Fitting an antibody to a helical face of phasin

A helical surface that mixes greasy and charged side chains asks two things of a binder. It has to cover the nonpolar patches closely, and it has to accommodate the neighbouring charges, which are costly to take out of water without a partner. The target here, a phasin protein from Rhodobacterales, poses that problem with alanines, leucine and aromatic rings lying beside lysine, arginine and glutamate.

The target sequence, which may be one domain of the protein: MSDLELFTKAMHGAAELVDRYGEEFLPAFIAMEEQVRIAQQQSTAMSRALATAKEMAAKSRRSKSYQR

The starting antibody Fv: VH: QVQLQESGPGLVKPSETLSLTCTVSGGSISSDTDAWGWIRQPPGKGLEWIGSIFSWGFTRYNPSLKSRVTISVDTSKNQFSLKMNSMTAADTAVYYCAREGELKDKSSGKYVDMAFDYWGQGTLVTVSS VL: QSALTQPPSVSGAPGQRVAISCTGSSANIGAGKDVHWYQQLPRTAPKLLIYGGSNRPSGVPDRFSGSQSGTSASLVITGLQPEDEADYFCQSYDPSLSALVFGTGTKVTVL

Backbone model:
Amino acid sequence: MSDLELFTKAMHGAAELVDRYGEEFLPAFIAMEEQVRIAQQQSTAMSRALATAKEMAAKSRRSKSYQR
Amino acid sequence: QVQLQESGPGLVKPSETLSLTCTVSGGSISSDTDAWGWIRQPPGKGLEWIGSIFSWGFTRYNPSLKSRVTISVDTSKNQFSLKMNSMTAADTAVYYCAREGELKDKSSGKYVDMAFDYWGQGTLVTVSS
Amino acid sequence: QSALTQPPSVSGAPGQRVAISCTGSSANIGAGKDVHWYQQLPRTAPKLLIYGGSNRPSGVPDRFSGSQSGTSASLVITGLQPEDEADYFCQSYDPSLSALVFGTGTKVTVL
Repeated sequence: MSDLELFTKAMHGAAELVDRYGEEFLPAFIAMEEQVRIAQQQSTAMSRALATAKEMAAKSRRSKSYQR
Repeated sequence: QVQLQESGPGLVKPSETLSLTCTVSGGSISSDTDAWGWIRQPPGKGLEWIGSIFSWGFTRYNPSLKSRVTISVDTSKNQFSLKMNSMTAADTAVYYCAREGELKDKSSGKYVDMAFDYWGQGTLVTVSS
Repeated sequence: QSALTQPPSVSGAPGQRVAISCTGSSANIGAGKDVHWYQQLPRTAPKLLIYGGSNRPSGVPDRFSGSQSGTSASLVITGLQPEDEADYFCQSYDPSLSALVFGTGTKVTVL
């Protein structure tokens, strides 16, 4: 199970605890909500970095080609 | 028919760390809304909650013990554990693991505060030089 | 300084009624937190006896009953039996302490 899947499950569990037992579990929900946000950001980071590198390489090749 | 069983050393030297494990059978730790707790009882005295953990890692600790207690869970082994640092003679007690389970009021069907509905048999931990 | 206070002991003859008080405060029972009761027979682990103030788990005889009101709770045993000789603990949650709290415990003696 990925970190995103684990923390999403935990966030849903914490939400049920808040609904059933009240604000004493709200810190747990907030903490898991933040972990989900971090995991979501990390799950797309590789794709974003690779896309950036591909665009930079394409720009460099065009610049060198144009100077000739 | 959930069953809990404590395991670990019965004798700990002063200043050393207690390490106990609770093995759960007849049920699974993987529920998101049950908690798994440690409670202790000095000989001839009352019960003291140490802390509880959910399967997803969220812990609640008795503030009086929090600085020296760590509770962890390993869902793949269906176990949860207690570590307590800096043991002294005052920490001599029977240590219980227990499930902090969800329960409903029979007449209204509404959830009530969680209770310790299954307990291990307990293990005596003596702190002695 | 216990958050939940119980009498140290109560006694009764077989067949009689005994009651055990659990006195809390506005910070716990009075804040709407449920009281649970545990029976601890000699040299055994505690066992859940009453939960949510008044509910009996399966297998607990109906001579055990509980109630809670205001800042306190009560466990009543009617038709007292020799096997009821045990320690009894109430338990609740105290938001002001951020802690689960057990009562001081009551030894029931059957005469």

All structures and binding changes here are a computational model's predictions, not experimental observations. Numbering runs sequentially along each chain and follows no antibody scheme. Antibody residues are labelled VH or VL, and each step is made on and compared with the baseline, the best design up to that point.

The first step is VH D113I, in CDR-H3, and its predicted effect on binding is negative. The aspartate only grazes target Y21, and with isoleucine there the model finds no reliable placement for the antibody. So slight a contact does not explain the result, though the aspartate may help shape the loop.

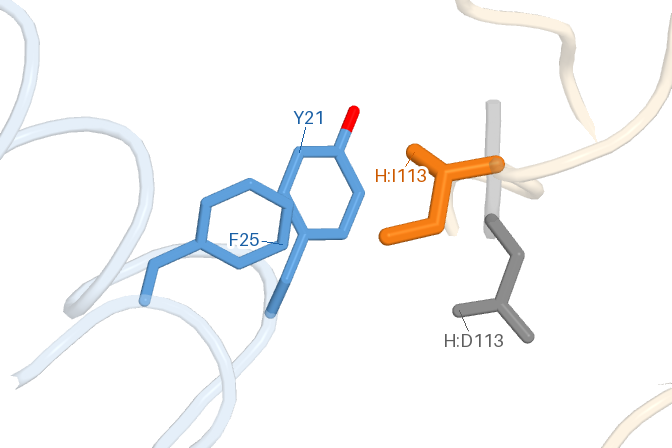
VH D113I beside target Y21 and F25, with the old side chain in gray, the new one in orange and target residues in blue. Dashes in these pictures mark polar contacts in a single prediction; some don't hold up in repeat predictions, and the text doesn't count them.

Predicted affinity following VH Y111G, in the same loop, turns out lower. The tyrosine rests against target R20, and the glycine variant has no dependable binding position. Glycine removes the ring and loosens the backbone, and either could be the cost.

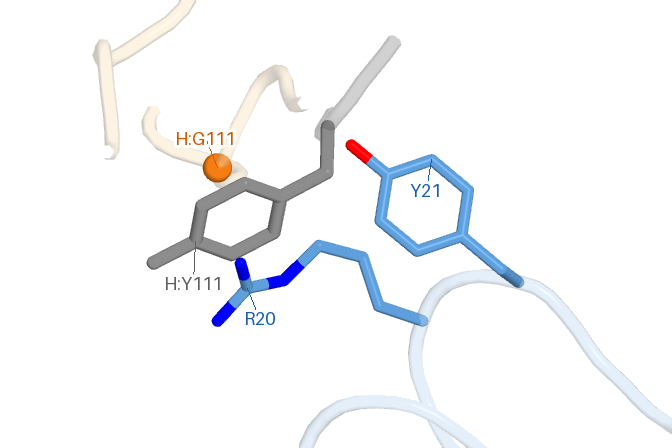
VH Y111G with target R20 and Y21.

The pairing of VH F58A, in CDR-H2, with VH Y111I is expected to weaken binding. In the baseline these rings lie against target A28 and R20, respectively. With both gone, the modelled complex is too uncertain to interpret, and the loss cannot be assigned to either replacement.

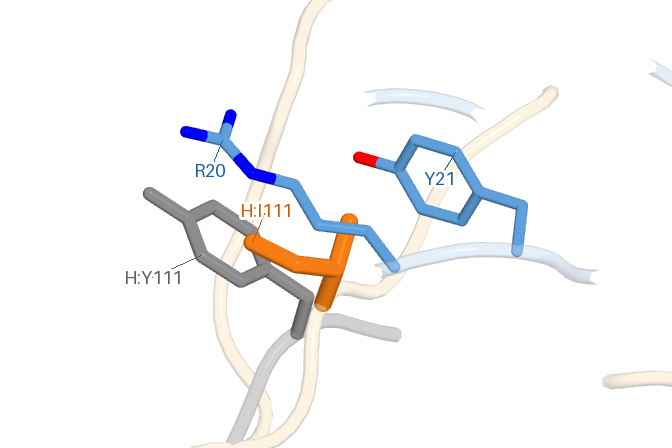
VH Y111I, with the variant laid onto the earlier design's pose, near target R20 and Y21.

Upon VH F58M alone, the complex is predicted to form less readily. Methionine is still hydrophobic, but the model cannot settle on how this variant sits. A flexible chain may be a poor substitute for a flat ring over target A28. The starting design remains the baseline.

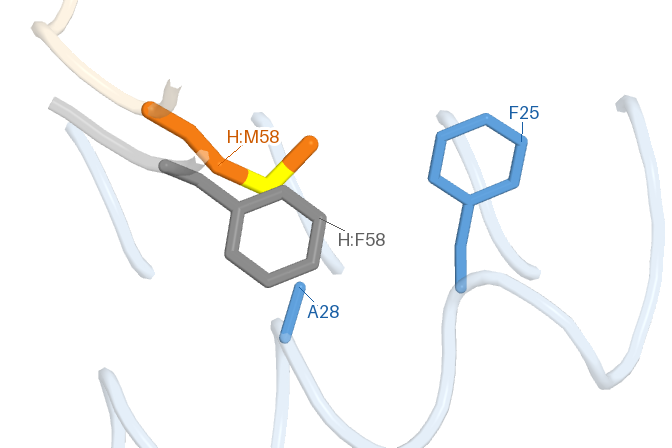
VH F58M with target F25 and A28.

VL Y93R, in CDR-L3, brings a computed improvement in affinity over the baseline. The tyrosine simply leans on target E24. Arginine keeps that contact, adds a salt bridge to the same glutamate and hydrogen bonds to the backbone of target Y21, while VH E102 also settles against Y21. Giving the acid a positive partner is the likely benefit, and the replacement is carried forward.

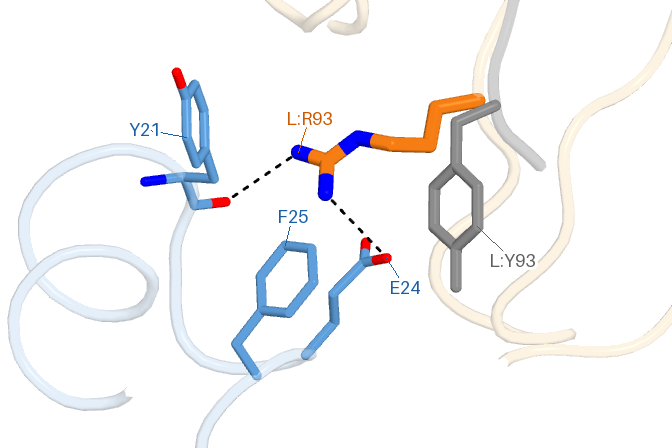
VL Y93R with target Y21, E24 and F25.

The next step combines VH F54Y, in CDR-H2, with VH E102D, in CDR-H3, and the modelled effect on binding is positive. Tyrosine covers target L17 and F25 just as phenylalanine does. The shorter aspartate keeps the salt bridge to target R20 but gives up the glutamate's hydrogen bond and packing with target Y21.

Around them, the VH S30 backbone gains a hydrogen bond to target K9, VH T33 reaches target R20, and VH R60 forms a salt bridge with target E24, although VL R93 loses its packing against E24. This looks like a small resettling of the interface, which this step alone cannot credit to either replacement. Both enter the baseline.

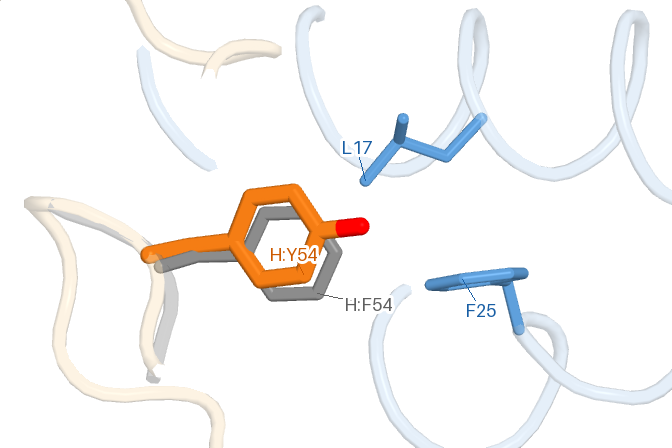
VH F54Y with target L17 and F25.

Computed affinity following VH Y54R turns out far lower. Arginine still meets target L17 but loses F25, and the antibody shifts on the target. VH S30 loses its hydrogen bond to target K9, VH D32 its packing with K9, and VH T33 its contact with L17. A charged side chain seems badly suited to this nonpolar spot.

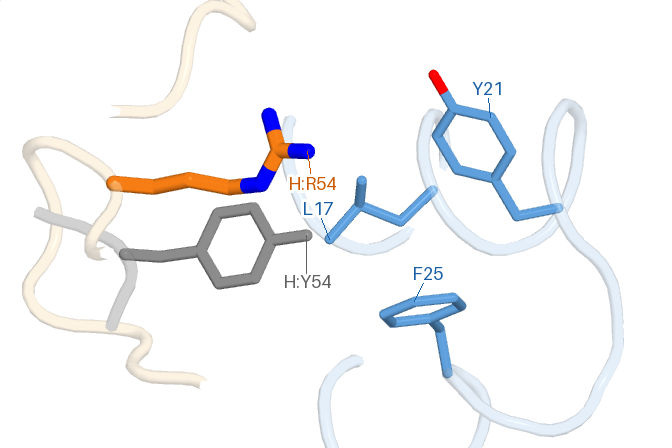
VH Y54R with target L17, Y21 and F25.

VH Y54F is expected to leave binding about as it is. The ring still spans target L17 and F25. VH Y111 gains a hydrogen bond to target R20, while the backbone hydrogen bonds from VH S30 to target K9 and VH V112 to target Y21 disappear, as does the contact of VH M114 with F25. The hydroxyl appears dispensable, which points to VH E102D as the likelier source of the earlier gain. The baseline keeps its tyrosine.

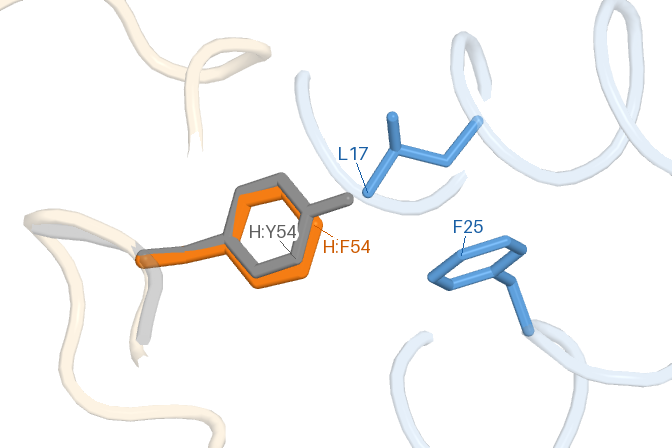
VH Y54F with target L17 and F25.

Upon VH F58T, the modelled complex forms far less readily. In the current baseline the phenylalanine covers target F25 and A28, whereas threonine hardly reaches A28. VH W56 picks up target G13 but loses A14, and VH D32 and T33 lose their packing with target K9 and L17. A small, polar side chain probably leaves too much of this patch uncovered.

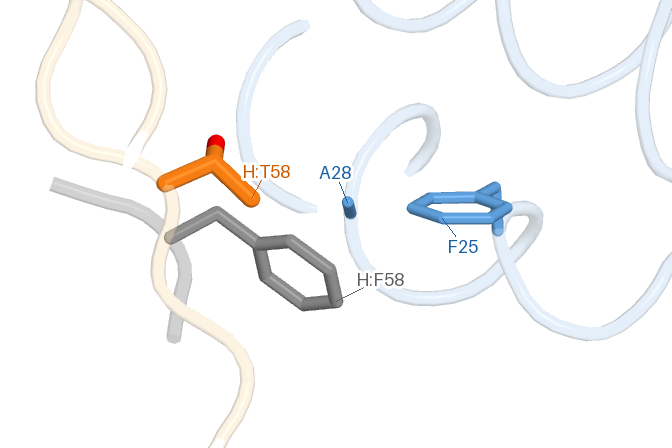
VH F58T with target F25 and A28.

VL R93F gives a steep decline in predicted affinity. The arginine lies against target Y21 and pairs with target E24, while phenylalanine only rests on E24. A new hydrogen bond from VL S98 to that glutamate does not make up for it. Both rings tried here fare worse than arginine, which suggests that its charge and hydrogen bonding matter more than bulk.

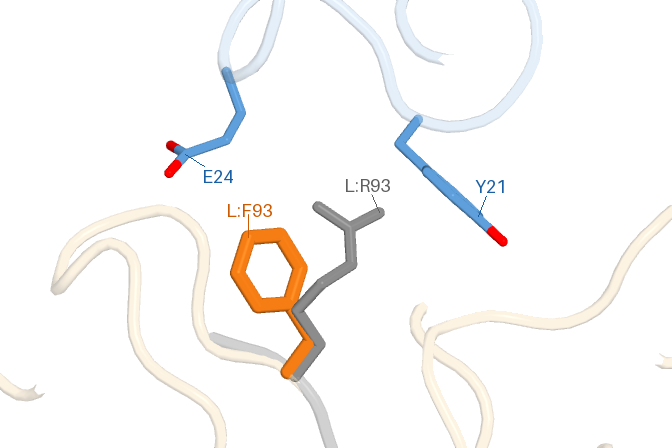
VL R93F with target Y21 and E24.

The predicted effect of VL S98H, also in CDR-L3, is roughly neutral. Serine and histidine alike only brush target E24, so there seems to be little to gain or lose in the exchange. The serine stays.

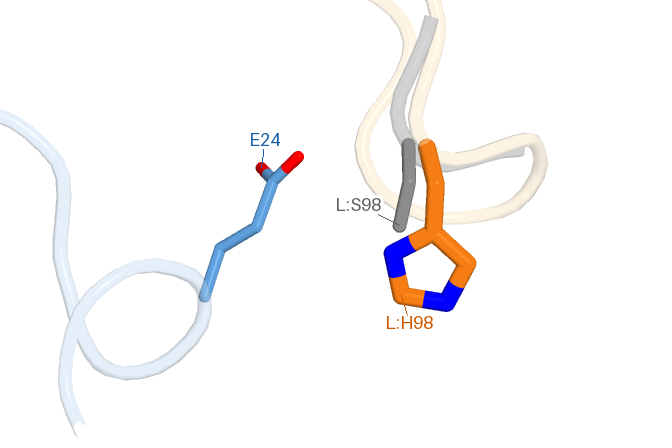
VL S98H with target E24.

Modelled affinity following VH Y54M turns out lower. Methionine holds on to target L17 but not F25. The salt bridge from VH R60 to target E24 also goes, along with the packing of VL R93 against target Y21. Hydrophobicity alone appears insufficient at VH 54, where only the aromatic rings tried reach both L17 and F25.

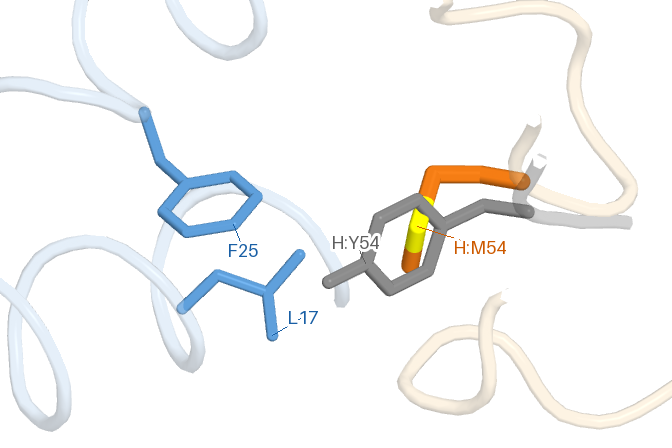
VH Y54M with target L17 and F25.

VL P95Y, in CDR-L3, is expected to weaken binding. Proline sits at the fringe of target E24, and the much larger tyrosine finds no lasting contact with the target. VL R93 also comes away from target Y21, so the proline's role may be to hold the loop in a shape that positions the arginine.

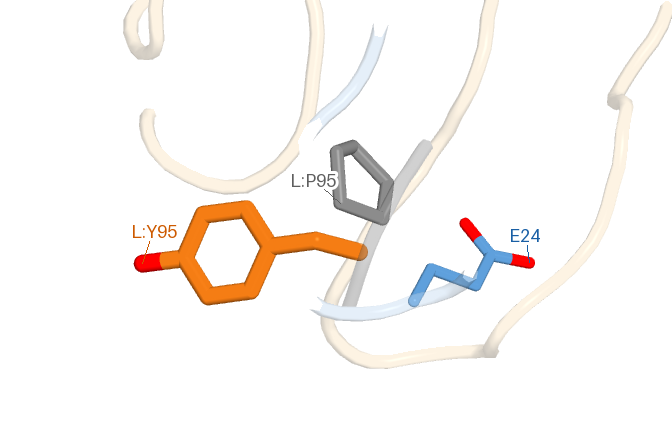
VL P95Y with target E24.

Upon VH F58W, the complex is predicted to form more readily. The contact moves from target F25 and A28 to P27 and A28, and the VH S30 backbone loses its hydrogen bond to target K9. A broad, rigid indole plausibly makes a better cover for the low surface of proline and alanine, in keeping with the poorer showing of methionine and threonine. Tryptophan joins the baseline.

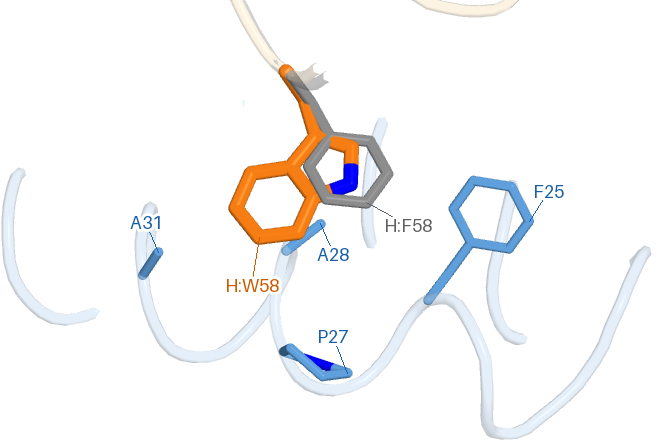
VH F58W with target F25, P27, A28 and A31.

VH Y54F, now made alongside that tryptophan, shows no real departure from the baseline in computed affinity. Either ring covers target L17 and F25. Hydrogen bonds appear from VH Y111 to target R20 and from VL S98 to target E24. In exchange, VH R60 loses its salt bridge to E24, the VH V112 backbone its hydrogen bond to target Y21, and VH M114 its contact with F25. These changes seem to balance, and tyrosine is retained.

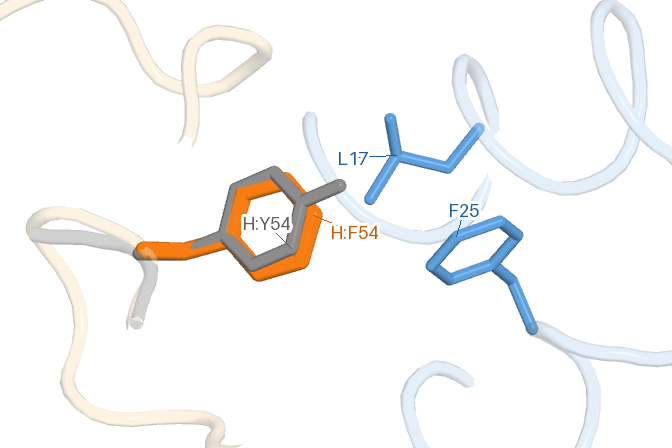
VH Y54F with target L17 and F25.

The joint effect of VH D102V and VL S98V on predicted binding is strongly negative. At VH 102, the salt bridge to target R20 gives way to glancing contacts with R20 and Y21. At VL 98, valine skims target E24 much as serine does. VH Y54 also loses target F25, and VH R60 its salt bridge to E24. Taking away the acidic partner of R20 is the natural suspect, but neither replacement is tested alone.

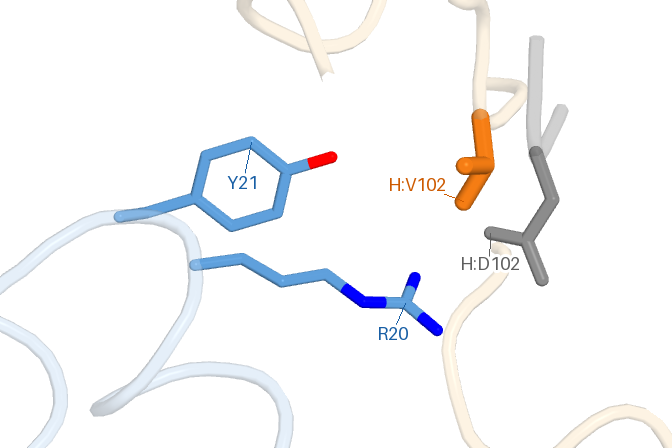
VH D102V with target R20 and Y21.

Predicted affinity following VH D32R, in CDR-H1, turns out essentially unchanged. The aspartate lies against target K9 and forms a salt bridge with it. Arginine puts a like charge near that lysine, yet packs along both K9 and target G13. The added packing may offset the repulsion, or water may screen the charges so that the bridge is worth little. The baseline keeps its aspartate.

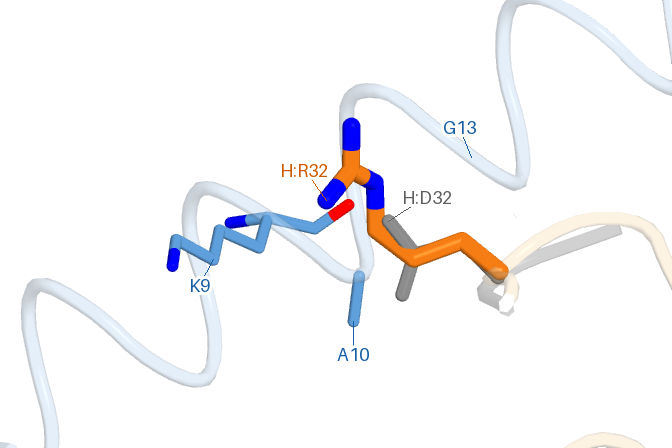
VH D32R with target K9, A10 and G13.

The best design overall carries VH F54Y, F58W and E102D together with VL Y93R. It is predicted to bind far better than the starting antibody, although its modelled interface is only moderately certain.

Its sequence: VH: QVQLQESGPGLVKPSETLSLTCTVSGGSISSDTDAWGWIRQPPGKGLEWIGSIYSWGWTRYNPSLKSRVTISVDTSKNQFSLKMNSMTAADTAVYYCAREGDLKDKSSGKYVDMAFDYWGQGTLVTVSS VL: QSALTQPPSVSGAPGQRVAISCTGSSANIGAGKDVHWYQQLPRTAPKLLIYGGSNRPSGVPDRFSGSQSGTSASLVITGLQPEDEADYFCQSRDPSLSALVFGTGTKVTVL

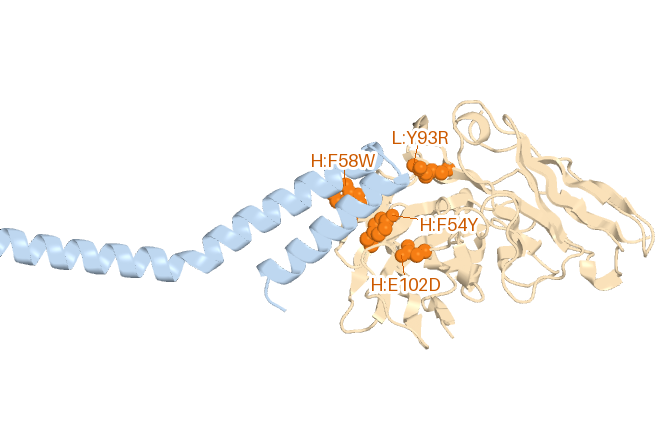
The whole final complex, with the target in pale blue, the antibody in pale orange and the side chains that differ from the start as orange spheres.

On the nonpolar part of this target, the predictions favor aromatic rings from CDR-H2: tyrosine or phenylalanine at VH 54 across target L17 and F25, and tryptophan at VH 58 over target P27 and A28. Between them, VH W56 covers target A10, A14, L17, A28 and M32, though it is never varied. In CDR-H3, they favor keeping VH Y111 against target R20.

Among the charges, they favor arginine at VL 93 for target E24 and the backbone of Y21, with VH R60 also pairing with E24 in the final model. They favor an acid at VH 102 for target R20, probably aspartate over glutamate. The pairing of VH D32 with target K9 looks more negotiable, and VL 98 accepts histidine as well as serine.

The changes to avoid, on these predictions, are flexible, small or charged substitutes for the rings at VH 54 and 58, and a ring in place of VL R93. VH D113 and VL P95 are also better kept, since the replacement tried at each lowers predicted binding even though they make so little contact with the target.